A glutamine on one helix of the target lay within reach of two loops of the starting binder, with a hydrophobic patch and several acidic side chains nearby. The target was a VapC family toxin from a Brevundimonas type II toxin-antitoxin system, and the binder was a 115-residue nanobody. None of these binders was made or assayed, so every structure and binding effect here is a prediction.

Target sequence: MRYLLDTNVAIWLIAKPERLSGLTLERLGDTSNDLVVSAVSVVEVAIKRSLGKLDINERFIEELQAQDCRFLSVNVRHAWQVSSLPWIHRDPFDRLIVAQAQIEGATLVTSDRTLIDYDVQVLLV

Starting nanobody: QVQLVESGGALVQPGGSLRLSCAASGFSISLYAMRWYRQAPGKEREWVAGMTGFNGATSYEDSVKGRFTISRDDARNTVYLQMNSLKPEDTAVYYCNVFVRKLYWGQGTQVTVSS

Modelled complex:
Amino acid sequence: MRYLLDTNVAIWLIAKPERLSGLTLERLGDTSNDLVVSAVSVVEVAIKRSLGKLDINERFIEELQAQDCRFLSVNVRHAWQVSSLPWIHRDPFDRLIVAQAQIEGATLVTSDRTLIDYDVQVLLV
Amino acid sequence: QVQLVESGGALVQPGGSLRLSCAASGFSISLYAMRWYRQAPGKEREWVAGMTGFNGATSYEDSVKGRFTISRDDARNTVYLQMNSLKPEDTAVYYCNVFVRKLYWGQGTQVTVSS
């Protein structure tokens, strides 16, 4: 199974794993599953940190790598796929992550129930 | 292989202090969020305190905030829980915990607060 973590879930995994259920942690930790974090999430974290809204530094990247997370770049196909998304959710970061999940055939791991309405598999946490 | 070994649990009087240790092996504590949990008799295990790897930021369950302090010694690969102003309701087995591709728990150390 390929899991694309949204930004909040990626942060919870490394910083607040108690926010995730034991079943969720079991699925994410299973080495037969492929954990993916988008470069979009890195941009979101970087912006929030620069605004003083998030107390996190670049070592969070090392911590995600220590959990065997693979980083996914944004390509033109990912970017243009956003144009095909219905306006269910207005956050451009979430819309791009949804588009990447569609293109990559990944299950989106999110705590945001509104994302269930997109044409993508969702693991709600 | 990941191992966590807690120590330092004891019988103490209300208002007393105690420091718990969690010796870790098989991973570097500086790369992972480290957690303390506790379980009182007949109750579910509950989160007490946590420390992030990336910036050492700490967080606490409300009932222990201001009384307990999580810290670490990266050179000794050991996490600590300093417990001050102990109350009878702090009586529990204390566990340290880490997620390294799965949850790992120590065997626990008993803290008993009674007069």

Residues are numbered sequentially along each chain, not by an antibody scheme. The glutamine, Q67, was touched by the binder's Y32 from CDR1 and by F99 and R101 from CDR3, while F54 in CDR2 lay against the target's I14, A15 and I56. Each step made substitutions in the baseline, meaning the best nanobody up to that point.

The first step, N55→R in CDR2, made the modelled interface deteriorate sharply. The asparagine had hydrogen-bonded to the backbone of the target's D55, and with arginine no reliable binding mode emerged. A positive charge might seem attractive beside an aspartate, but a close backbone contact probably suited the short amide better.

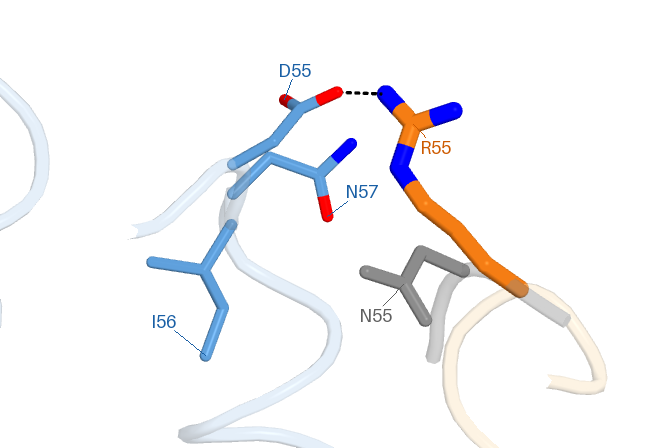
N55→R beside the target's D55, I56 and N57, with the old side chain gray, the new one orange and target residues blue. Here and below, any dashes link polar atoms that lie close in one sampled model; some don't hold up in repeat predictions, and the text doesn't count them.

With G53→S + L103→Y, the modelled interface improved. In CDR2, glycine had only grazed the target's E63, whereas serine hydrogen-bonded to it. In CDR3, tyrosine kept leucine's contact with the target's L25, added P17 and hydrogen-bonded to the backbone of E18. Either substitution could have been responsible, and both entered the baseline.

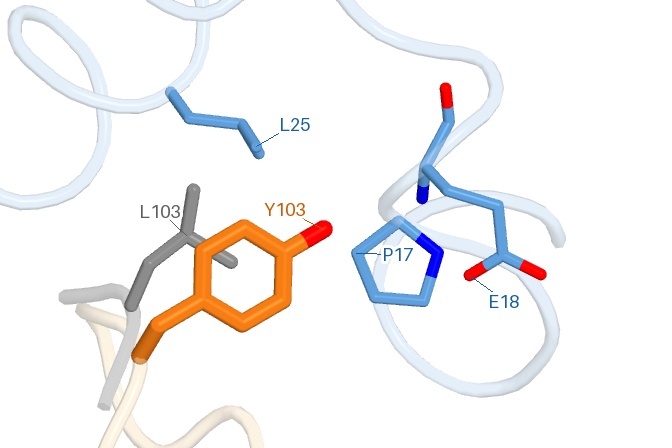
L103→Y with the target's P17, E18 and L25.

L31→E + R101→V caused a large deterioration, leaving no credible model of the complex. The binder's L31 in CDR1 had rested on A66, and R101 had formed a salt bridge with the target's D68 and a hydrogen bond to the L28 backbone. Valine could supply neither, and glutamate brought negative charge toward an acidic helix, so both were suspects.

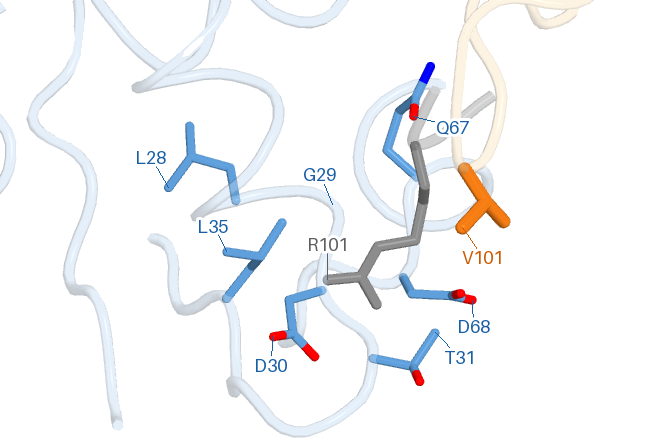
R101→V, laid onto the earlier design's pose, near the target's L28, Q67 and D68.

The modelled interface also deteriorated with Y103→H, though less severely. Histidine still touched the target's L25 but lost tyrosine's contacts with P17 and E18. A small polar ring may have been a poorer partner for that leucine.

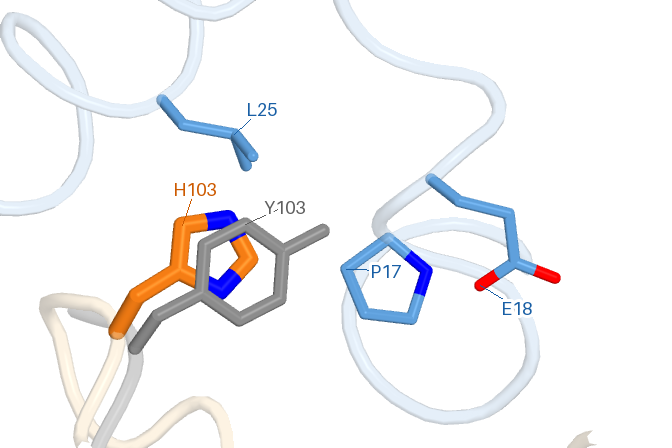
Y103→H with the target's P17, E18 and L25.

F99→N in CDR3 brought a steep deterioration. Phenylalanine had packed against the target's L13, P17, L25 and Q67. Asparagine kept P17 and the main-chain hydrogen bond to Q67 but let go of both leucines, suggesting that this patch needed a nonpolar side chain long enough to reach them.

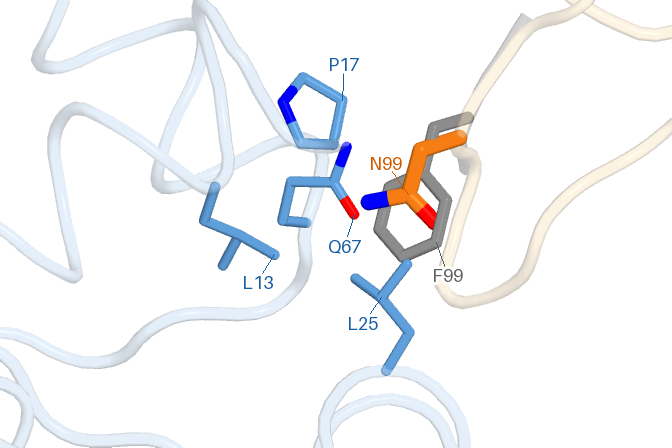
F99→N among the target's L13, P17, L25 and Q67.

F99→L improved the modelled interface and was carried forward. Leucine gave up packing on Q67 but still covered the target's L13, P17 and L25, while the binder's R101 gained hydrogen bonds to the backbone of the target's D30 and N33. The smaller hydrophobe may have let the loop settle more comfortably.

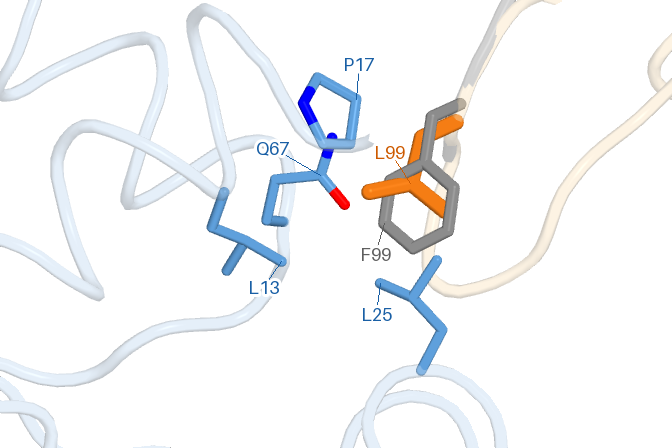
F99→L among the target's L13, P17, L25 and Q67.

Y32→F left the modelled interface essentially unchanged, and the baseline kept its tyrosine. Phenylalanine packed on the target's A66 and Q67 as before but could not hydrogen-bond to the A66 backbone, so the hydroxyl apparently contributed little.

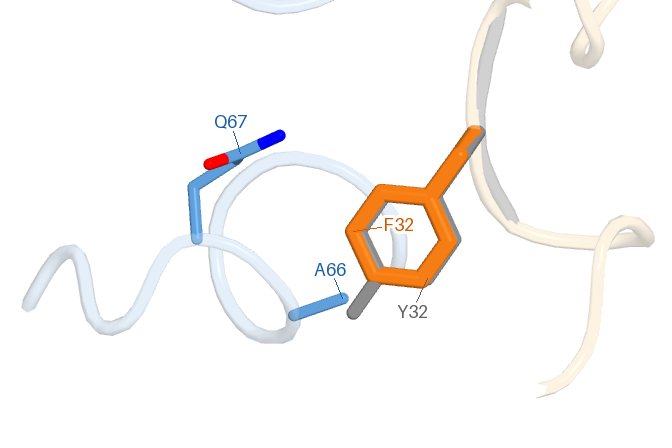
Y32→F against the target's A66 and Q67.

After L31→I + S53→R, the modelled interface deteriorated badly, and the nanobody could not be placed with confidence. Leucine had touched the target's A66, and serine had bonded to E63. Arginine may have been too bulky despite its complementary charge, though isoleucine's different branching could also have mattered.

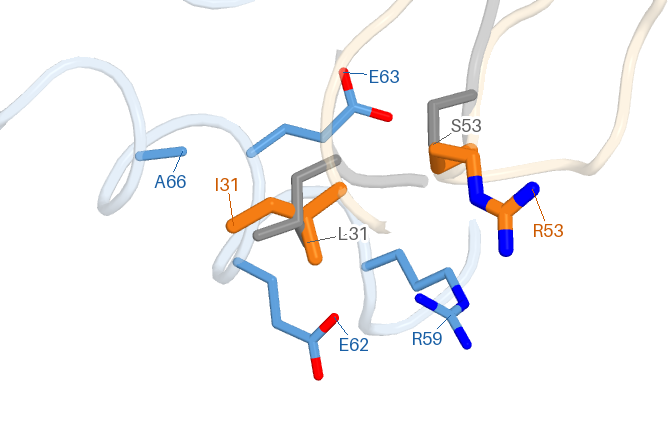
L31→I + S53→R near the target's R59, E62, E63 and A66.

A similarly large deterioration followed S30→Q + V100→S, again without a dependable pose. The binder's S30 in CDR1 had bonded to the target's R59 through its main chain, and V100 in CDR3 had only brushed Q67. Those contacts did not explain so large an effect.

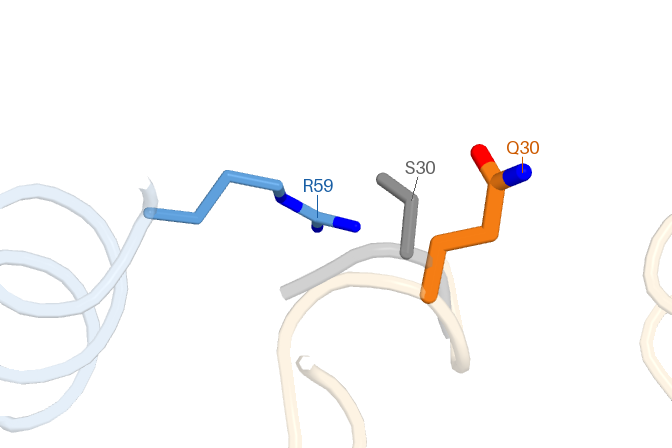
S30→Q beside the target's R59.

R35→Y, at the end of CDR1, made the modelled interface deteriorate. Tyrosine still packed on the target's P17 and found a hydrogen bond to the A15 backbone, but the salt bridge to E18 was gone. A neutral hydrogen bond seemed a poor exchange for that charge pair.

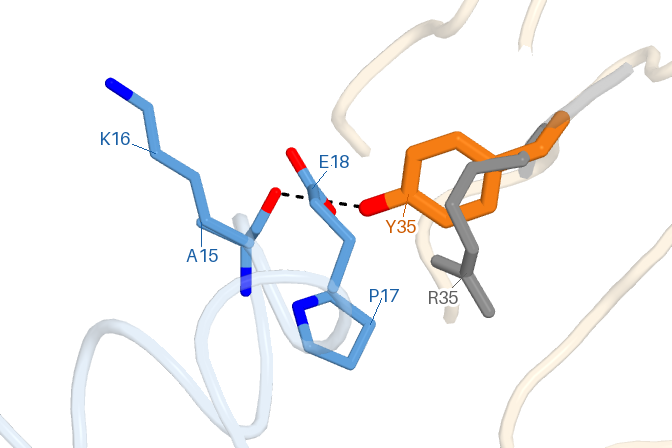
R35→Y near the target's A15, P17 and E18.

With Y32→V + S59→D, the modelled interface deteriorated greatly. In CDR2, aspartate turned a glancing contact with the target's K16 into a salt bridge, but valine lost A66 and scarcely reached Q67, and the binder's R35 parted from E18. Since phenylalanine had been tolerated at position 32, removing the ring was a plausible cause, although this step did not isolate it.

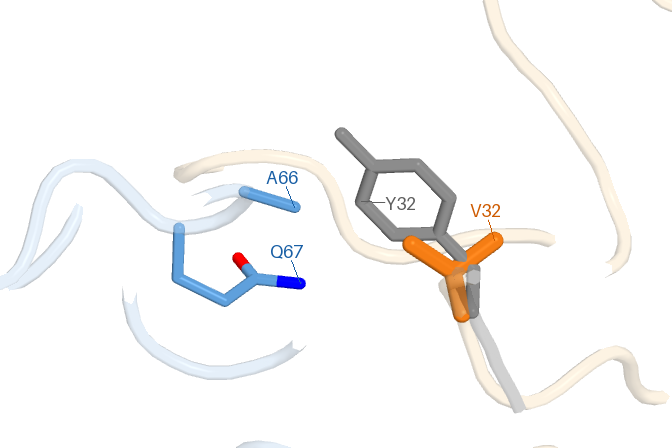
Y32→V beside the target's A66 and Q67.

R101→D alone produced a severe deterioration and no trustworthy complex. Arginine had paired with the target's D68, packed on G29, L35 and Q67, and bonded to the backbone of L28, D30 and N33. Aspartate was short, lacked those side-chain donors, and would presumably have repelled D68.

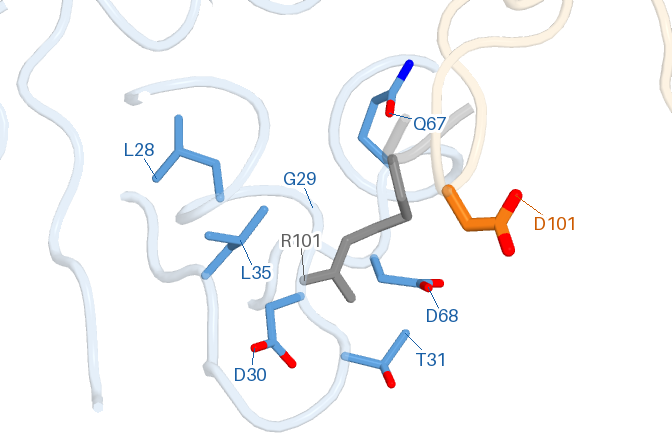
R101→D, laid onto the earlier design's pose, near the target's L28, D30, L35 and D68.

The modelled interface deteriorated steeply with F54→M + L99→M, although most contacts survived. M54 still met the target's I14, A15 and I56, trading packing on E63 for F60, and M99 matched leucine's partners. The binder's R35 again lost its salt bridge. Flexible methionines may have fitted less snugly, but the contacts did not identify a culprit.

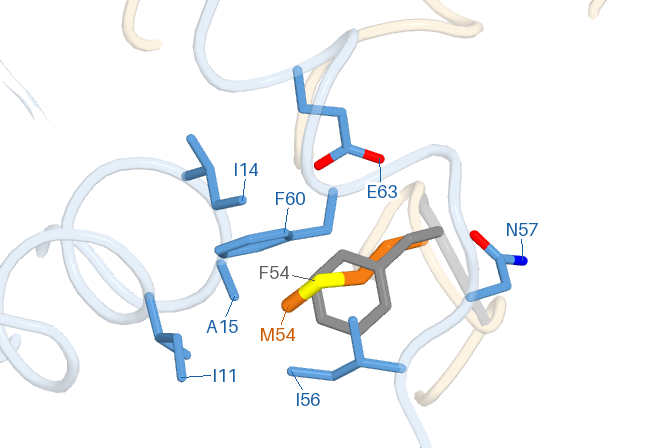
F54→M among the target's I14, A15, I56, F60 and E63.

L99→T led to a large deterioration, with no convincing pose. Threonine is shorter and more polar than leucine and, like asparagine, probably could not cover the target's L13 and L25.

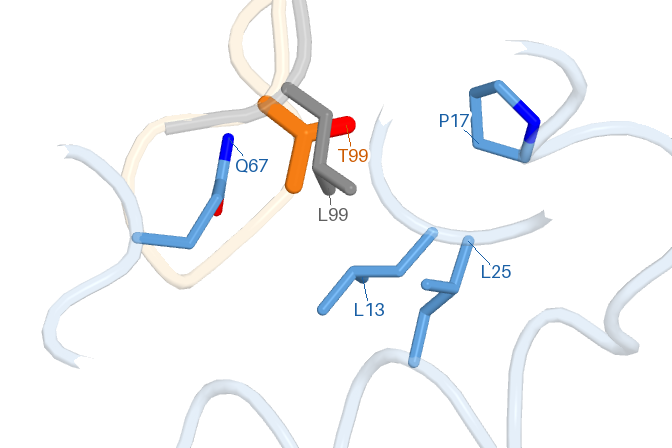
L99→T among the target's L13, P17, L25 and Q67.

V100→R + Y103→V improved the modelled interface, and the pair joined the baseline. Arginine, like valine before it, hardly touched the target's Q67, and V103 kept only L25, surrendering P17 and E18. Elsewhere, the binder's L31 reached E63 and its K102 reached G29. Added positive charge near an acidic surface might have helped, but the direct contacts offered no clear explanation. Tyrosine's extra contacts were evidently dispensable in this setting.

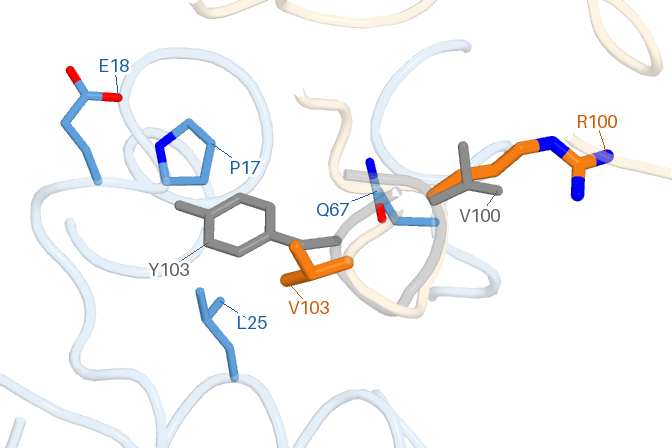
V100→R + Y103→V with the target's P17, E18, L25 and Q67.

Restoring phenylalanine with L99→F made the modelled interface deteriorate. The ring touched everything leucine had, plus the target's G29, but the binder's R101 exchanged its hydrogen bonds to the L28 and N33 backbone for others at G29 and Q67. As before, the larger side chain seemed to disturb its neighbour.

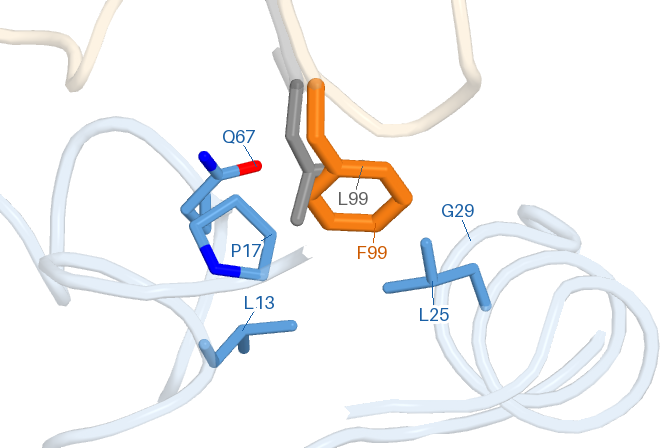
L99→F among the target's L13, P17, L25, G29 and Q67.

S30→T made no appreciable difference to the modelled interface, so serine stayed. The hydrogen bond to the target's R59 persisted, as expected of a contact made by the binder's main chain.

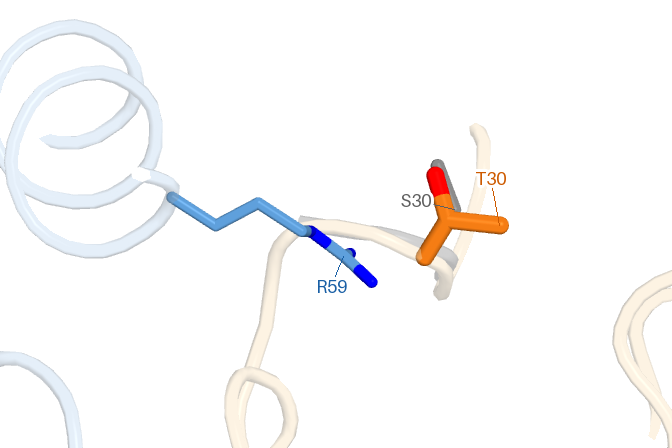
S30→T beside the target's R59.

With S53→Y, the modelled interface deteriorated sharply. Tyrosine packed on the target's R59 and E63 and hydrogen-bonded to E62, but serine's bond to E63 disappeared, and the binder's S30, L31 and A33 lost contacts with R59, E63 and A15 respectively. The bulky ring had probably nudged CDR1 away.

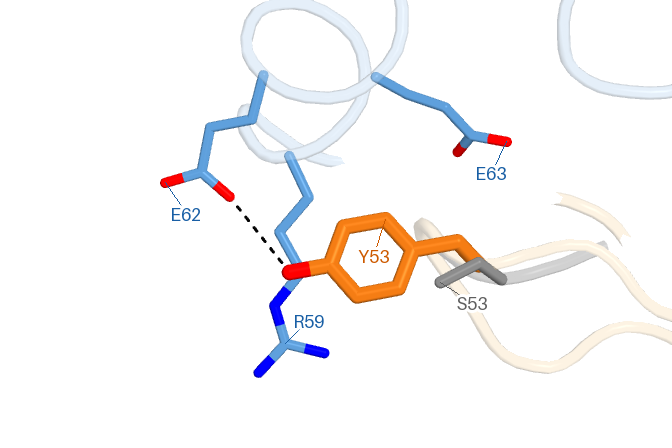
S53→Y near the target's R59, E62 and E63.

The best design overall was therefore the baseline carrying G53→S + F99→L + V100→R + L103→V. Its modelled interface was confidently predicted and had improved greatly over the start.

Final nanobody: QVQLVESGGALVQPGGSLRLSCAASGFSISLYAMRWYRQAPGKEREWVAGMTSFNGATSYEDSVKGRFTISRDDARNTVYLQMNSLKPEDTAVYYCNVLRRKVYWGQGTQVTVSS

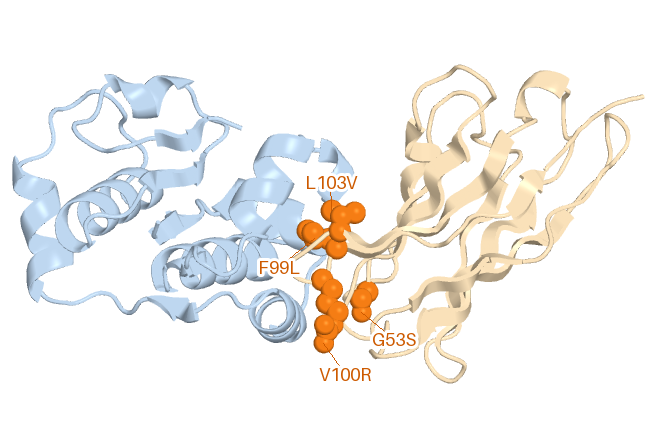
The whole final complex, with the target pale blue, the binder pale orange and side chains that differ from the start as orange spheres.

The predictions favored a binder that combined well-sized hydrophobes with arginines facing the target's acids. Position 99 did best with leucine against the target's L13, P17 and L25, while R101 reached D68 and the nearby backbone, and R35 paired with E18. In CDR2, the favored design kept F54 on the target's I14, A15 and I56, between a small serine at 53 that bonded to E63 and an asparagine at 55 that bonded to the D55 backbone. Either tyrosine or phenylalanine served at 32. Valine at 103 and arginine at 100 were supported only as a pair.

The predictions disfavored short polar residues at 99, an acid at 101, histidine at 103, tyrosine at 35, and bulky replacements at 53 or 55. Extra contacts alone were a poor guide, since larger side chains that touched more of the target often did so at their neighbours' expense.